Researcher: How does a small binder grip a helical surface where greasy leucines and aromatic rings lie among charged glutamates and arginine? That is the problem posed by this hemerythrin domain-containing protein from Pseudomonadota.

The target sequence is: MPNRVQWEPSFSVGHAILDDQHQHILALCNVLADHCASNDGAGDDAKFQETFDQLMAFAREHFAAEEALLVDCAYPEIEDSRHEYEEFSYLAAEIVTPENFDKLELQRFLALWWVGHILGAAKQQGPYLTA

The starting minibinder is: NSSSLSSAERERARARYRVRLAELLKRVEHVEGVDGTAIRALAEVVNSPAGFRFVIRELERVLARAQ

A model of the two together, with the target as the first chain:
């Protein structure tokens, strides 16, 4: 069975723009799940790749927006936040390095990483952004 | 794919990761209040060195917080 992440009210970090962006990224993770099947040809692979590229581009935009907010409020752990995104990019790139990488592994890594970000770093950041 | 390791060497490395992963999953099972759904979902399919290292690290972090 494909493993999808449902948005829950407890995922809110108290910031409407960041919450919307988090929901969009999780929605992209779920679209990737629709295309993880290895039972058809180049069409599913192309859609998977297109969606993954969209997720990575949106993740860069999200992290830039998040960083700008954290700079504005002088968030004390901002270097940890910067390093978090560098690591995300590195791990994703490592997983997709083989030409025949496992799409389901990538999709579940993305889902776990983003849920972990939301419930970890983003939750810790929220009180500073809503003061 | 830049590895110089043989197919057998790569399979042995994955086997070592799977042993460590199984140990950590068993320990997480005994920790109350831990939601491991997404971690277990990745663990079911992980096969890349990066995937193994990430899921193992996440399990270690969960266990460290629970202690």

Modeller: All structures and binding changes here come from computation, with no laboratory measurement. At the start, the binder's second helix lies against target R108, F109 and L112, the following loop hydrogen-bonds to target E105, and the third helix sets binder F54 against target L91, F109, L112 and W113.

Researcher: Every substitution is in the binder, and each round builds on the best design so far. Do S2F and A41E improve predicted affinity? S2 has no steady contact, while A41 rests against target N3 and R108, with a backbone hydrogen bond to R108.

Modeller: Yes, predicted affinity improves, and both carry forward. F2 makes no lasting contact. E41 keeps the R108 contacts but not N3, and binder A50 now meets target L91. An acid near arginine plausibly helps, though no salt bridge appears and the two substitutions cannot be separated.

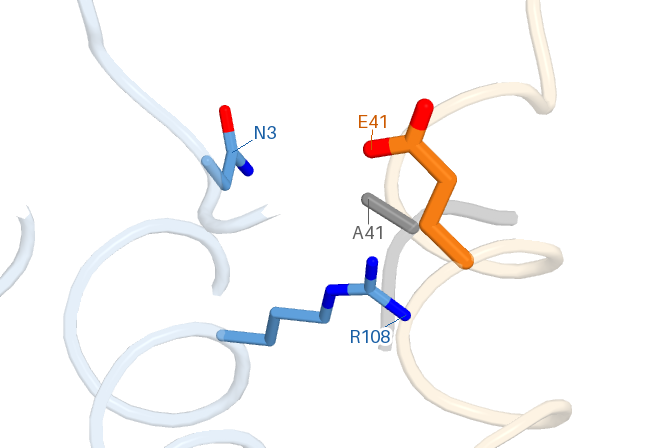
A41E with target N3 and R108, with the old side chain gray, the new one orange and target residues blue. Throughout, dashed lines are the polar contacts of just the one model drawn; the text goes by what most predictions agree on, which may be fewer bonds.

Researcher: Does V46K impair binding? V46, in the loop, only grazes target E105.

Modeller: Yes, predicted binding is badly impaired, and no reliable pose emerges. So slight a contact does not explain that; valine may support the loop's shape.

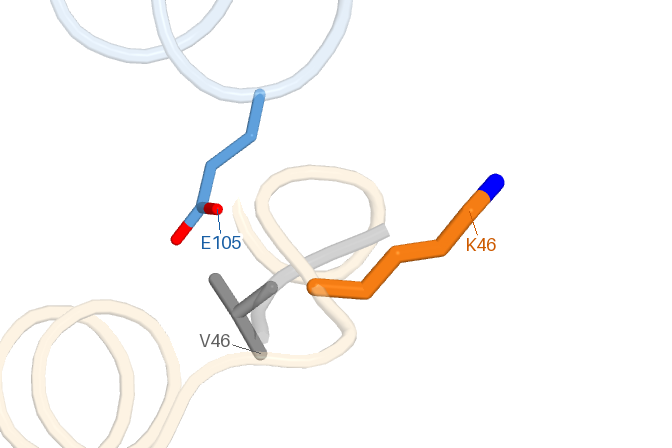
V46K overlaid on the earlier pose, with target E105.

Researcher: Is the binder improved by E41R with R57Q? E41 lies against target R108, and R57, in the third helix, forms a salt bridge with target E87.

Modeller: It appears not; predicted binding worsens sharply, and the binder's placement becomes uncertain. One substitution brings positive charges together and the other removes a charge pair, so either could contribute.

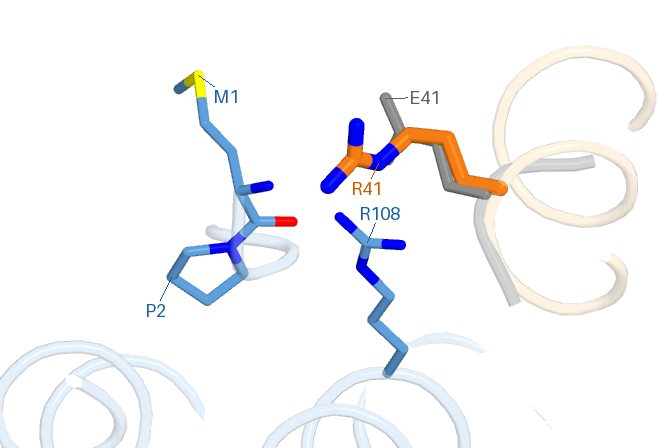
E41R overlaid on the earlier pose, with target M1, P2 and R108.

Researcher: Would V45Q, N47H and A50F together strengthen or weaken binding? V45 nestles against target L104, E105 and R108, the N47 backbone bonds to E105, and A50 sits against target L91 and E94.

Modeller: They are predicted to weaken it greatly, leaving no trustworthy complex. Polarity at 45 or bulk at 50 could spoil the fit, but the blame cannot be divided.

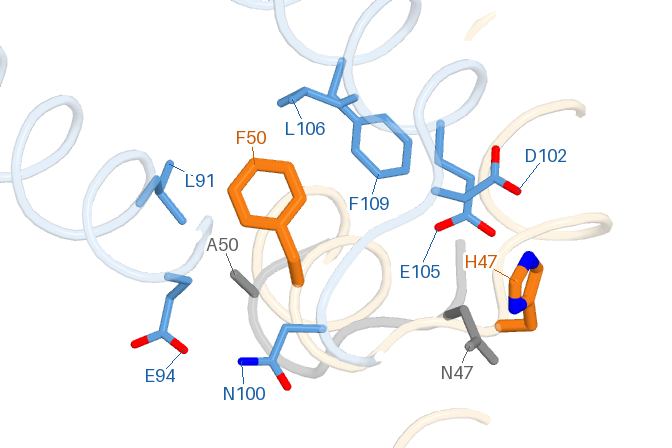
A50F and N47H with target residues including L91, E94 and E105.

Researcher: Suppose V45N goes in alone, at that same contact with target L104, E105 and R108. Is that an upgrade?

Modeller: No, a large predicted downgrade, with no dependable pose. Valine probably covers leucine and the hydrocarbon stems of the charged residues, a job that suits a polar amide poorly.

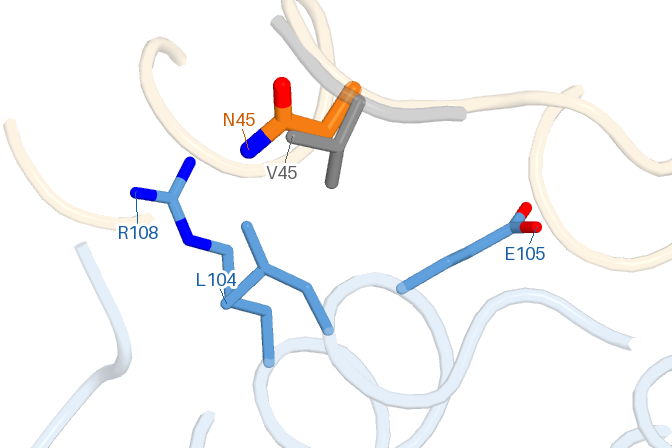
V45N with target L104, E105 and R108.

Researcher: Would a variant with E41K, P49A and A50E improve our design? E41 touches target R108, P49 brushes target E94 at the start of the third helix, and A50 contacts target L91 and E94.

Modeller: No, it is a major predicted setback, without a settled pose. Lysine near R108 and glutamate near E94 could both be repelled, and losing proline may loosen the turn.

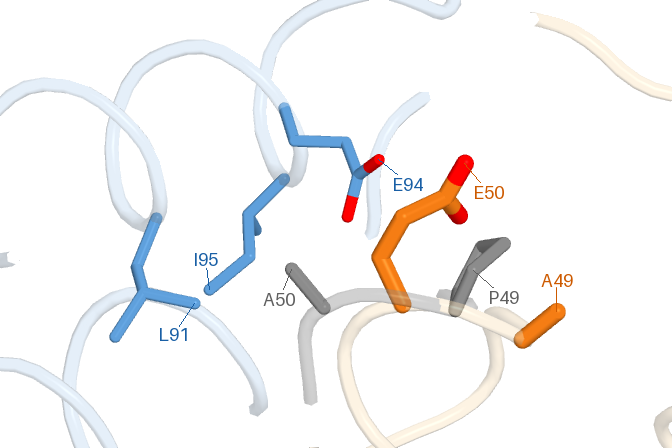
A50E and P49A overlaid on the earlier pose, with target L91, E94 and I95.

Researcher: Does A50R alone raise affinity? Besides its packing, A50 makes a backbone hydrogen bond to target E94.

Modeller: No, predicted affinity drops steeply, and the docking is unreliable. Arginine might in principle pair with E94, yet both charges have now fared poorly here, which suggests there is little room.

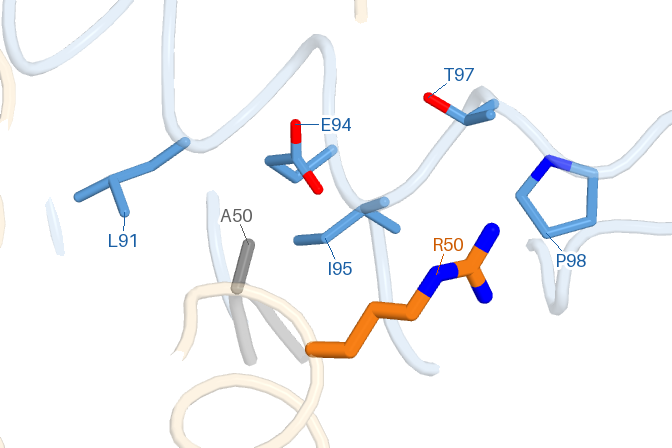
A50R with target residues including L91, E94 and I95.

Researcher: Does E41R by itself, replacing the glutamate against target R108, impair binding?

Modeller: Yes, severely in the prediction, with no credible pose. Repulsion from R108 is a likely cause. This substitution could account for the earlier loss alongside R57Q, so the value of binder R57 remains open.

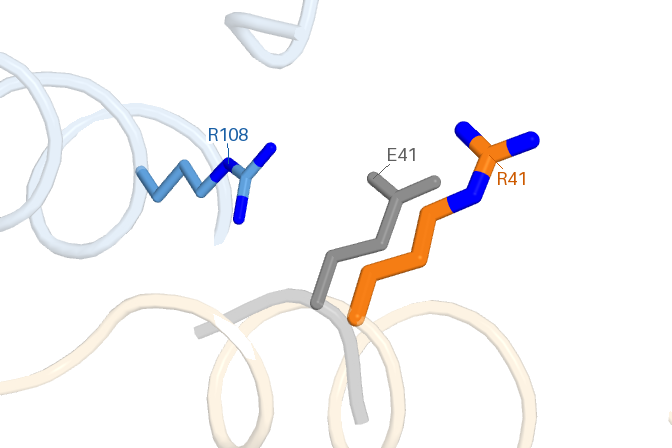
E41R overlaid on the earlier pose, with target R108.

Researcher: Is the binder improved by E41Y, G51R and F54V? E41 adjoins target R108, G51 skims target I95 and E105, and F54 presses on target F109, L112 and W113.

Modeller: It appears not; predicted binding is much worse, and no convincing arrangement forms. Shrinking F54 would give up hydrophobic coverage, while the other two add bulk. Any of them could be responsible.

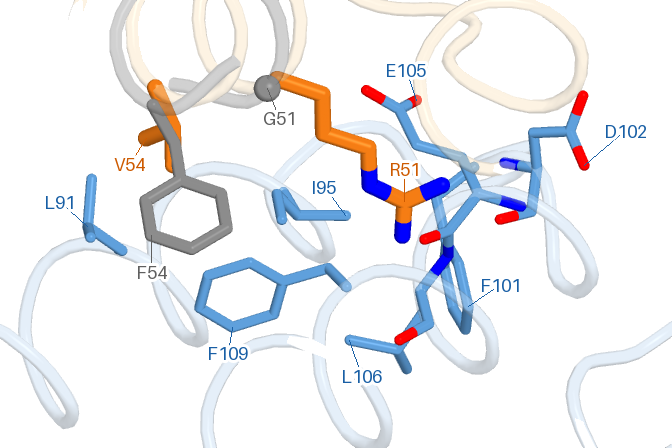
F54V and G51R overlaid on the earlier pose, with target residues including L91, I95, E105 and F109.

Researcher: Should N1P with E44T strengthen or weaken binding? N1 has no regular partner, and E44, in the second helix, forms a salt bridge with target R108.

Modeller: The pair is predicted to weaken it. P1 grazes target Y90, and T44 hydrogen-bonds to R108. Trading a charge pair for a neutral bond is the likelier cause, though it is not isolated.

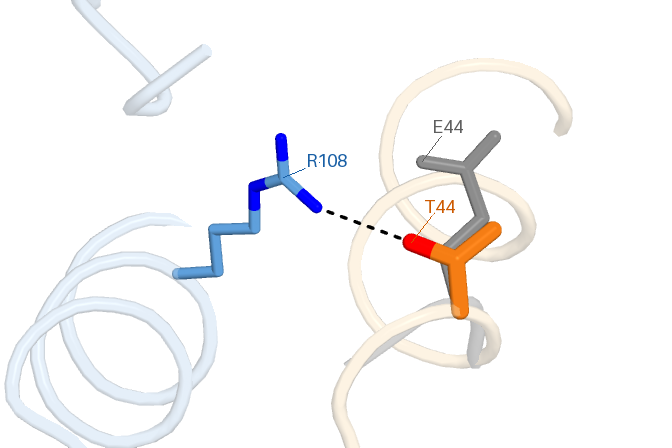
E44T with target R108.

Researcher: Suppose we swap in L42K and A50R. L42 lies against target E105, R108 and F109, and A50 against target L91 and E94. Is that an upgrade?

Modeller: No, a steep predicted downgrade, with the pose in doubt. A50R does that alone, so we learn little about lysine at 42.

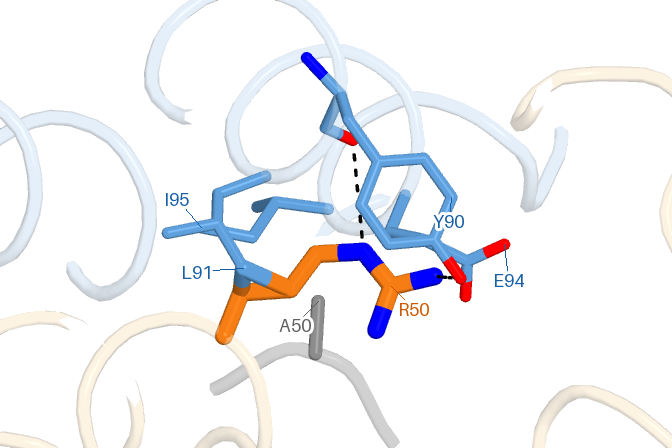
A50R with target Y90, L91, E94 and I95.

Researcher: Would switching to A38L improve our design? A38, early in the second helix, makes only glancing contact with target N3 and L112.

Modeller: Yes, it is a predicted improvement and carries forward. L38 packs against target V5, A111, L112 and V115. The longer side chain apparently covers a hydrophobic patch that alanine can hardly reach.

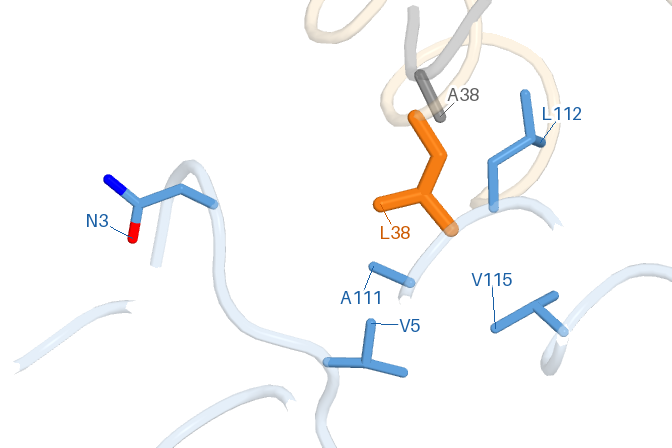
A38L with target N3, V5, A111, L112 and V115.

Researcher: Do T37E and N47T improve affinity? T37 has no stable target contact, and N47 bonds to target E105 through its backbone.

Modeller: No, predicted affinity is about steady, and neither is kept. E37 finds no partner, and T47 preserves the backbone bond, which may explain the tolerance. Binder E41 gains a salt bridge to target R108 without evident net benefit.

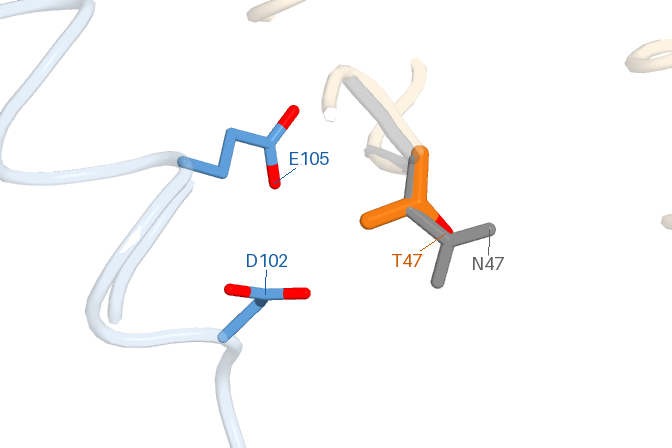
N47T with target D102 and E105.

Researcher: Does N1S with L42N impair binding? N1 stays clear of the target, while L42 packs against target R108 and F109.

Modeller: Yes, predicted binding is impaired. S1 remains unengaged. N42 hydrogen-bonds to the backbone of R108 and F109 and touches R108 and L112, and binder E58 also reaches target L112. Those additions probably fail to repay the lost hydrophobic packing on F109.

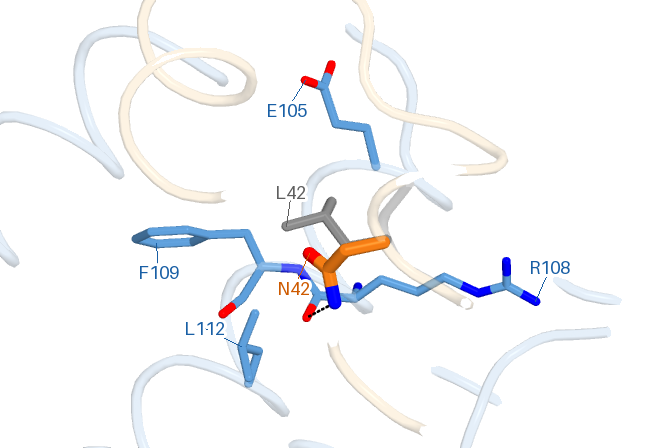
L42N with target E105, R108, F109 and L112.

Researcher: Is the binder improved by L42N with S48N and R53H? L42 has those same contacts, loop residue S48 bonds to target E105 through backbone and side chain, and R53 brushes target Y90 and E94.

Modeller: It appears not; predicted binding worsens. N42 and E58 behave as before, and E41 bridges to target R108. N48 keeps only the backbone bond to E105, but bonds to the backbone of target E94 and packs against E94 and I95. H53 loses contact. L42N is common to both declines, making it the natural suspect.

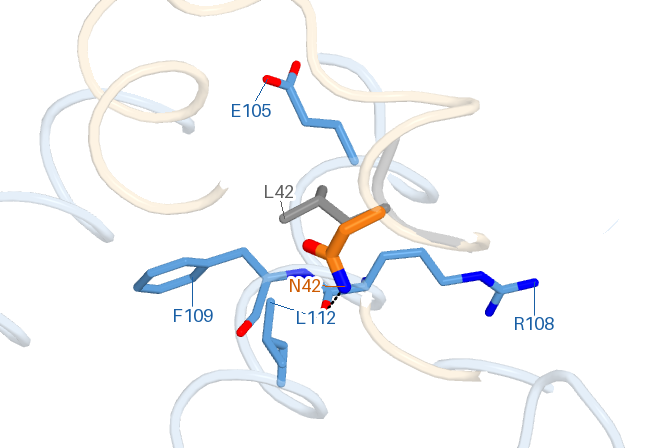
L42N with target E105, R108, F109 and L112.

Researcher: Would G36L, I39H and V55L strengthen or weaken binding? I39, in the second helix, rests on target L112; loop residue G36 and third-helix V55 have no steady contacts.

Modeller: They are predicted to strengthen it, and all carry forward. H39 still rests on L112, L55 just reaches it, and L36 has no partner. Binder V34 loses contact with target F11. These small shifts do not clearly explain the gain or single out a substitution.

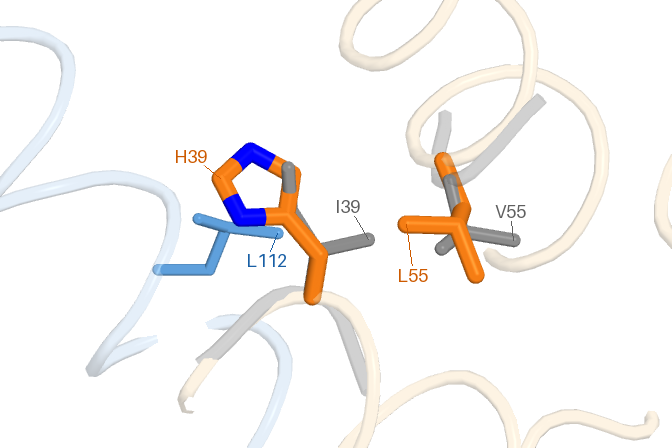
I39H and V55L with target L112.

Researcher: Suppose we introduce E41V, S48Y and A50L. E41 now hydrogen-bonds to target N3 and packs on N3 and R108, S48 holds target E105, and A50 meets target L91 and E94. Is that an upgrade?

Modeller: No, a large predicted downgrade, with no secure placement. Lost side-chain hydrogen bonds at 41 and 48, or crowding at 50, could each contribute.

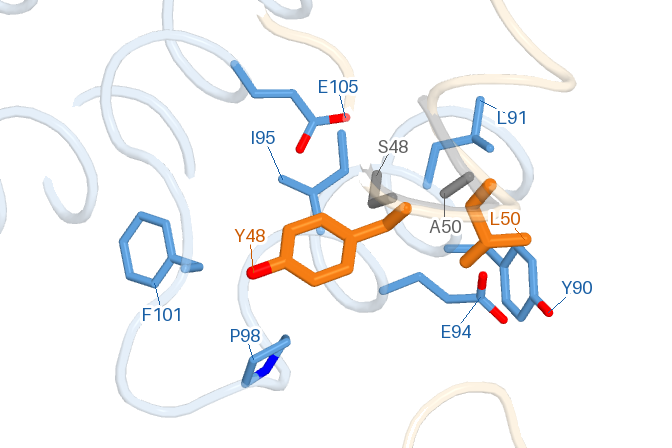
A50L and S48Y overlaid on the earlier pose, with target residues including L91, E94 and E105.

Researcher: Would E41R with L42Y improve our design? E41 contacts target N3 and R108, and L42 contacts target R108 and F109.

Modeller: No, it is a severe predicted setback, and the pose is unresolved. E41R is already damaging alone, so tyrosine cannot be judged.

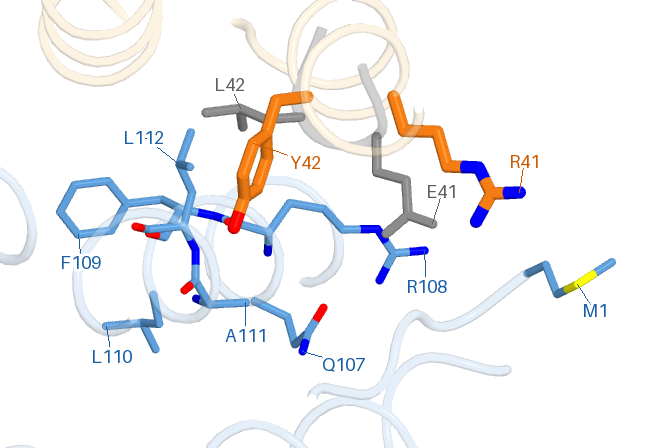
L42Y and E41R overlaid on the earlier pose, with target residues including R108, F109 and L112.

Researcher: Do A50L and L55T improve affinity? A50 sits against target L91 and E94, and L55 lightly touches target L112.

Modeller: No, predicted affinity falls sharply and the binder shifts position. L50 keeps only L91, and T55 loses contact. Leucine may wedge the surfaces apart, consistent with every larger residue tried at 50, though L55T could contribute.

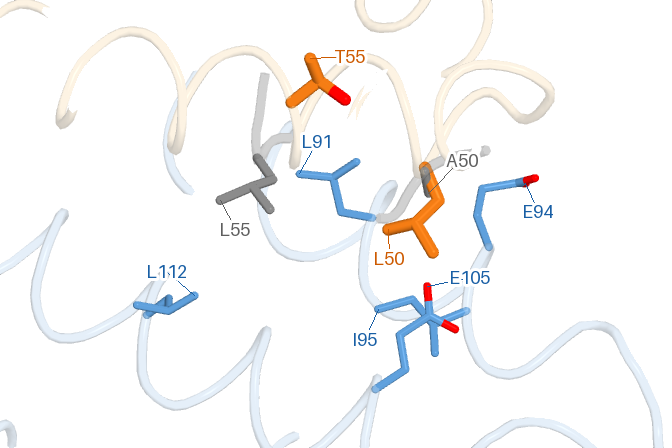
A50L and L55T with target L91, E94, I95, E105 and L112.

Researcher: Which design comes out best overall?

Modeller: The one carrying S2F, G36L, A38L, I39H, A41E and V55L. Its predicted binding is far better than the start's, and its modelled interface is confident.

Its sequence is: NFSSLSSAERERARARYRVRLAELLKRVEHVEGVDLTLHRELAEVVNSPAGFRFLIRELERVLARAQ

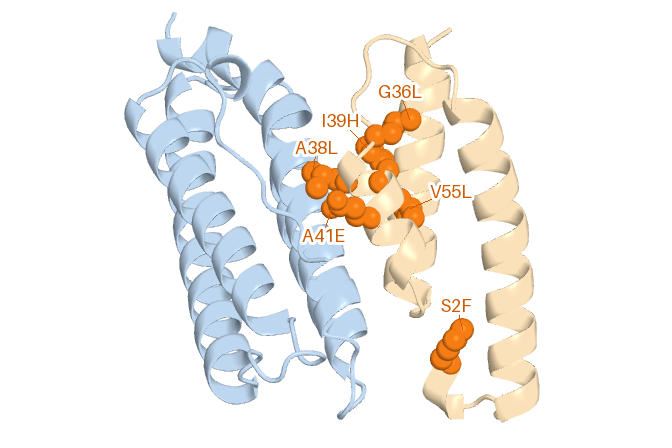
The final complex, with the target pale blue, the binder pale orange and side chains that differ from the start as orange spheres.

Researcher: What does this target want from a binder?

Modeller: The predictions favor hydrophobic packing with a polar rim. Binder L38 covers the patch from target V5, A111, L112 and V115, and is the one gain traceable to a single substitution. Leucine at 42 and valine at 45 suit the surface around target F109 and L104. Binder F54 covers target L91, F109, L112 and W113, though it is never varied alone.

At the rim, they favor glutamates at binder 41 and 44, near target R108, and a loop that hydrogen-bonds to target E105 through binder 47 and 48. Binder R53 and R57 form salt bridges with target E94 and E87 respectively, although their individual worth is untested.

The predictions argue against positive charge at binder 41, lysine at 46, polar amides at 42 or 45, and anything larger than alanine at 50. Extra bulk looks useful where hydrophobic surface lies uncovered, and costly where the fit already seems close.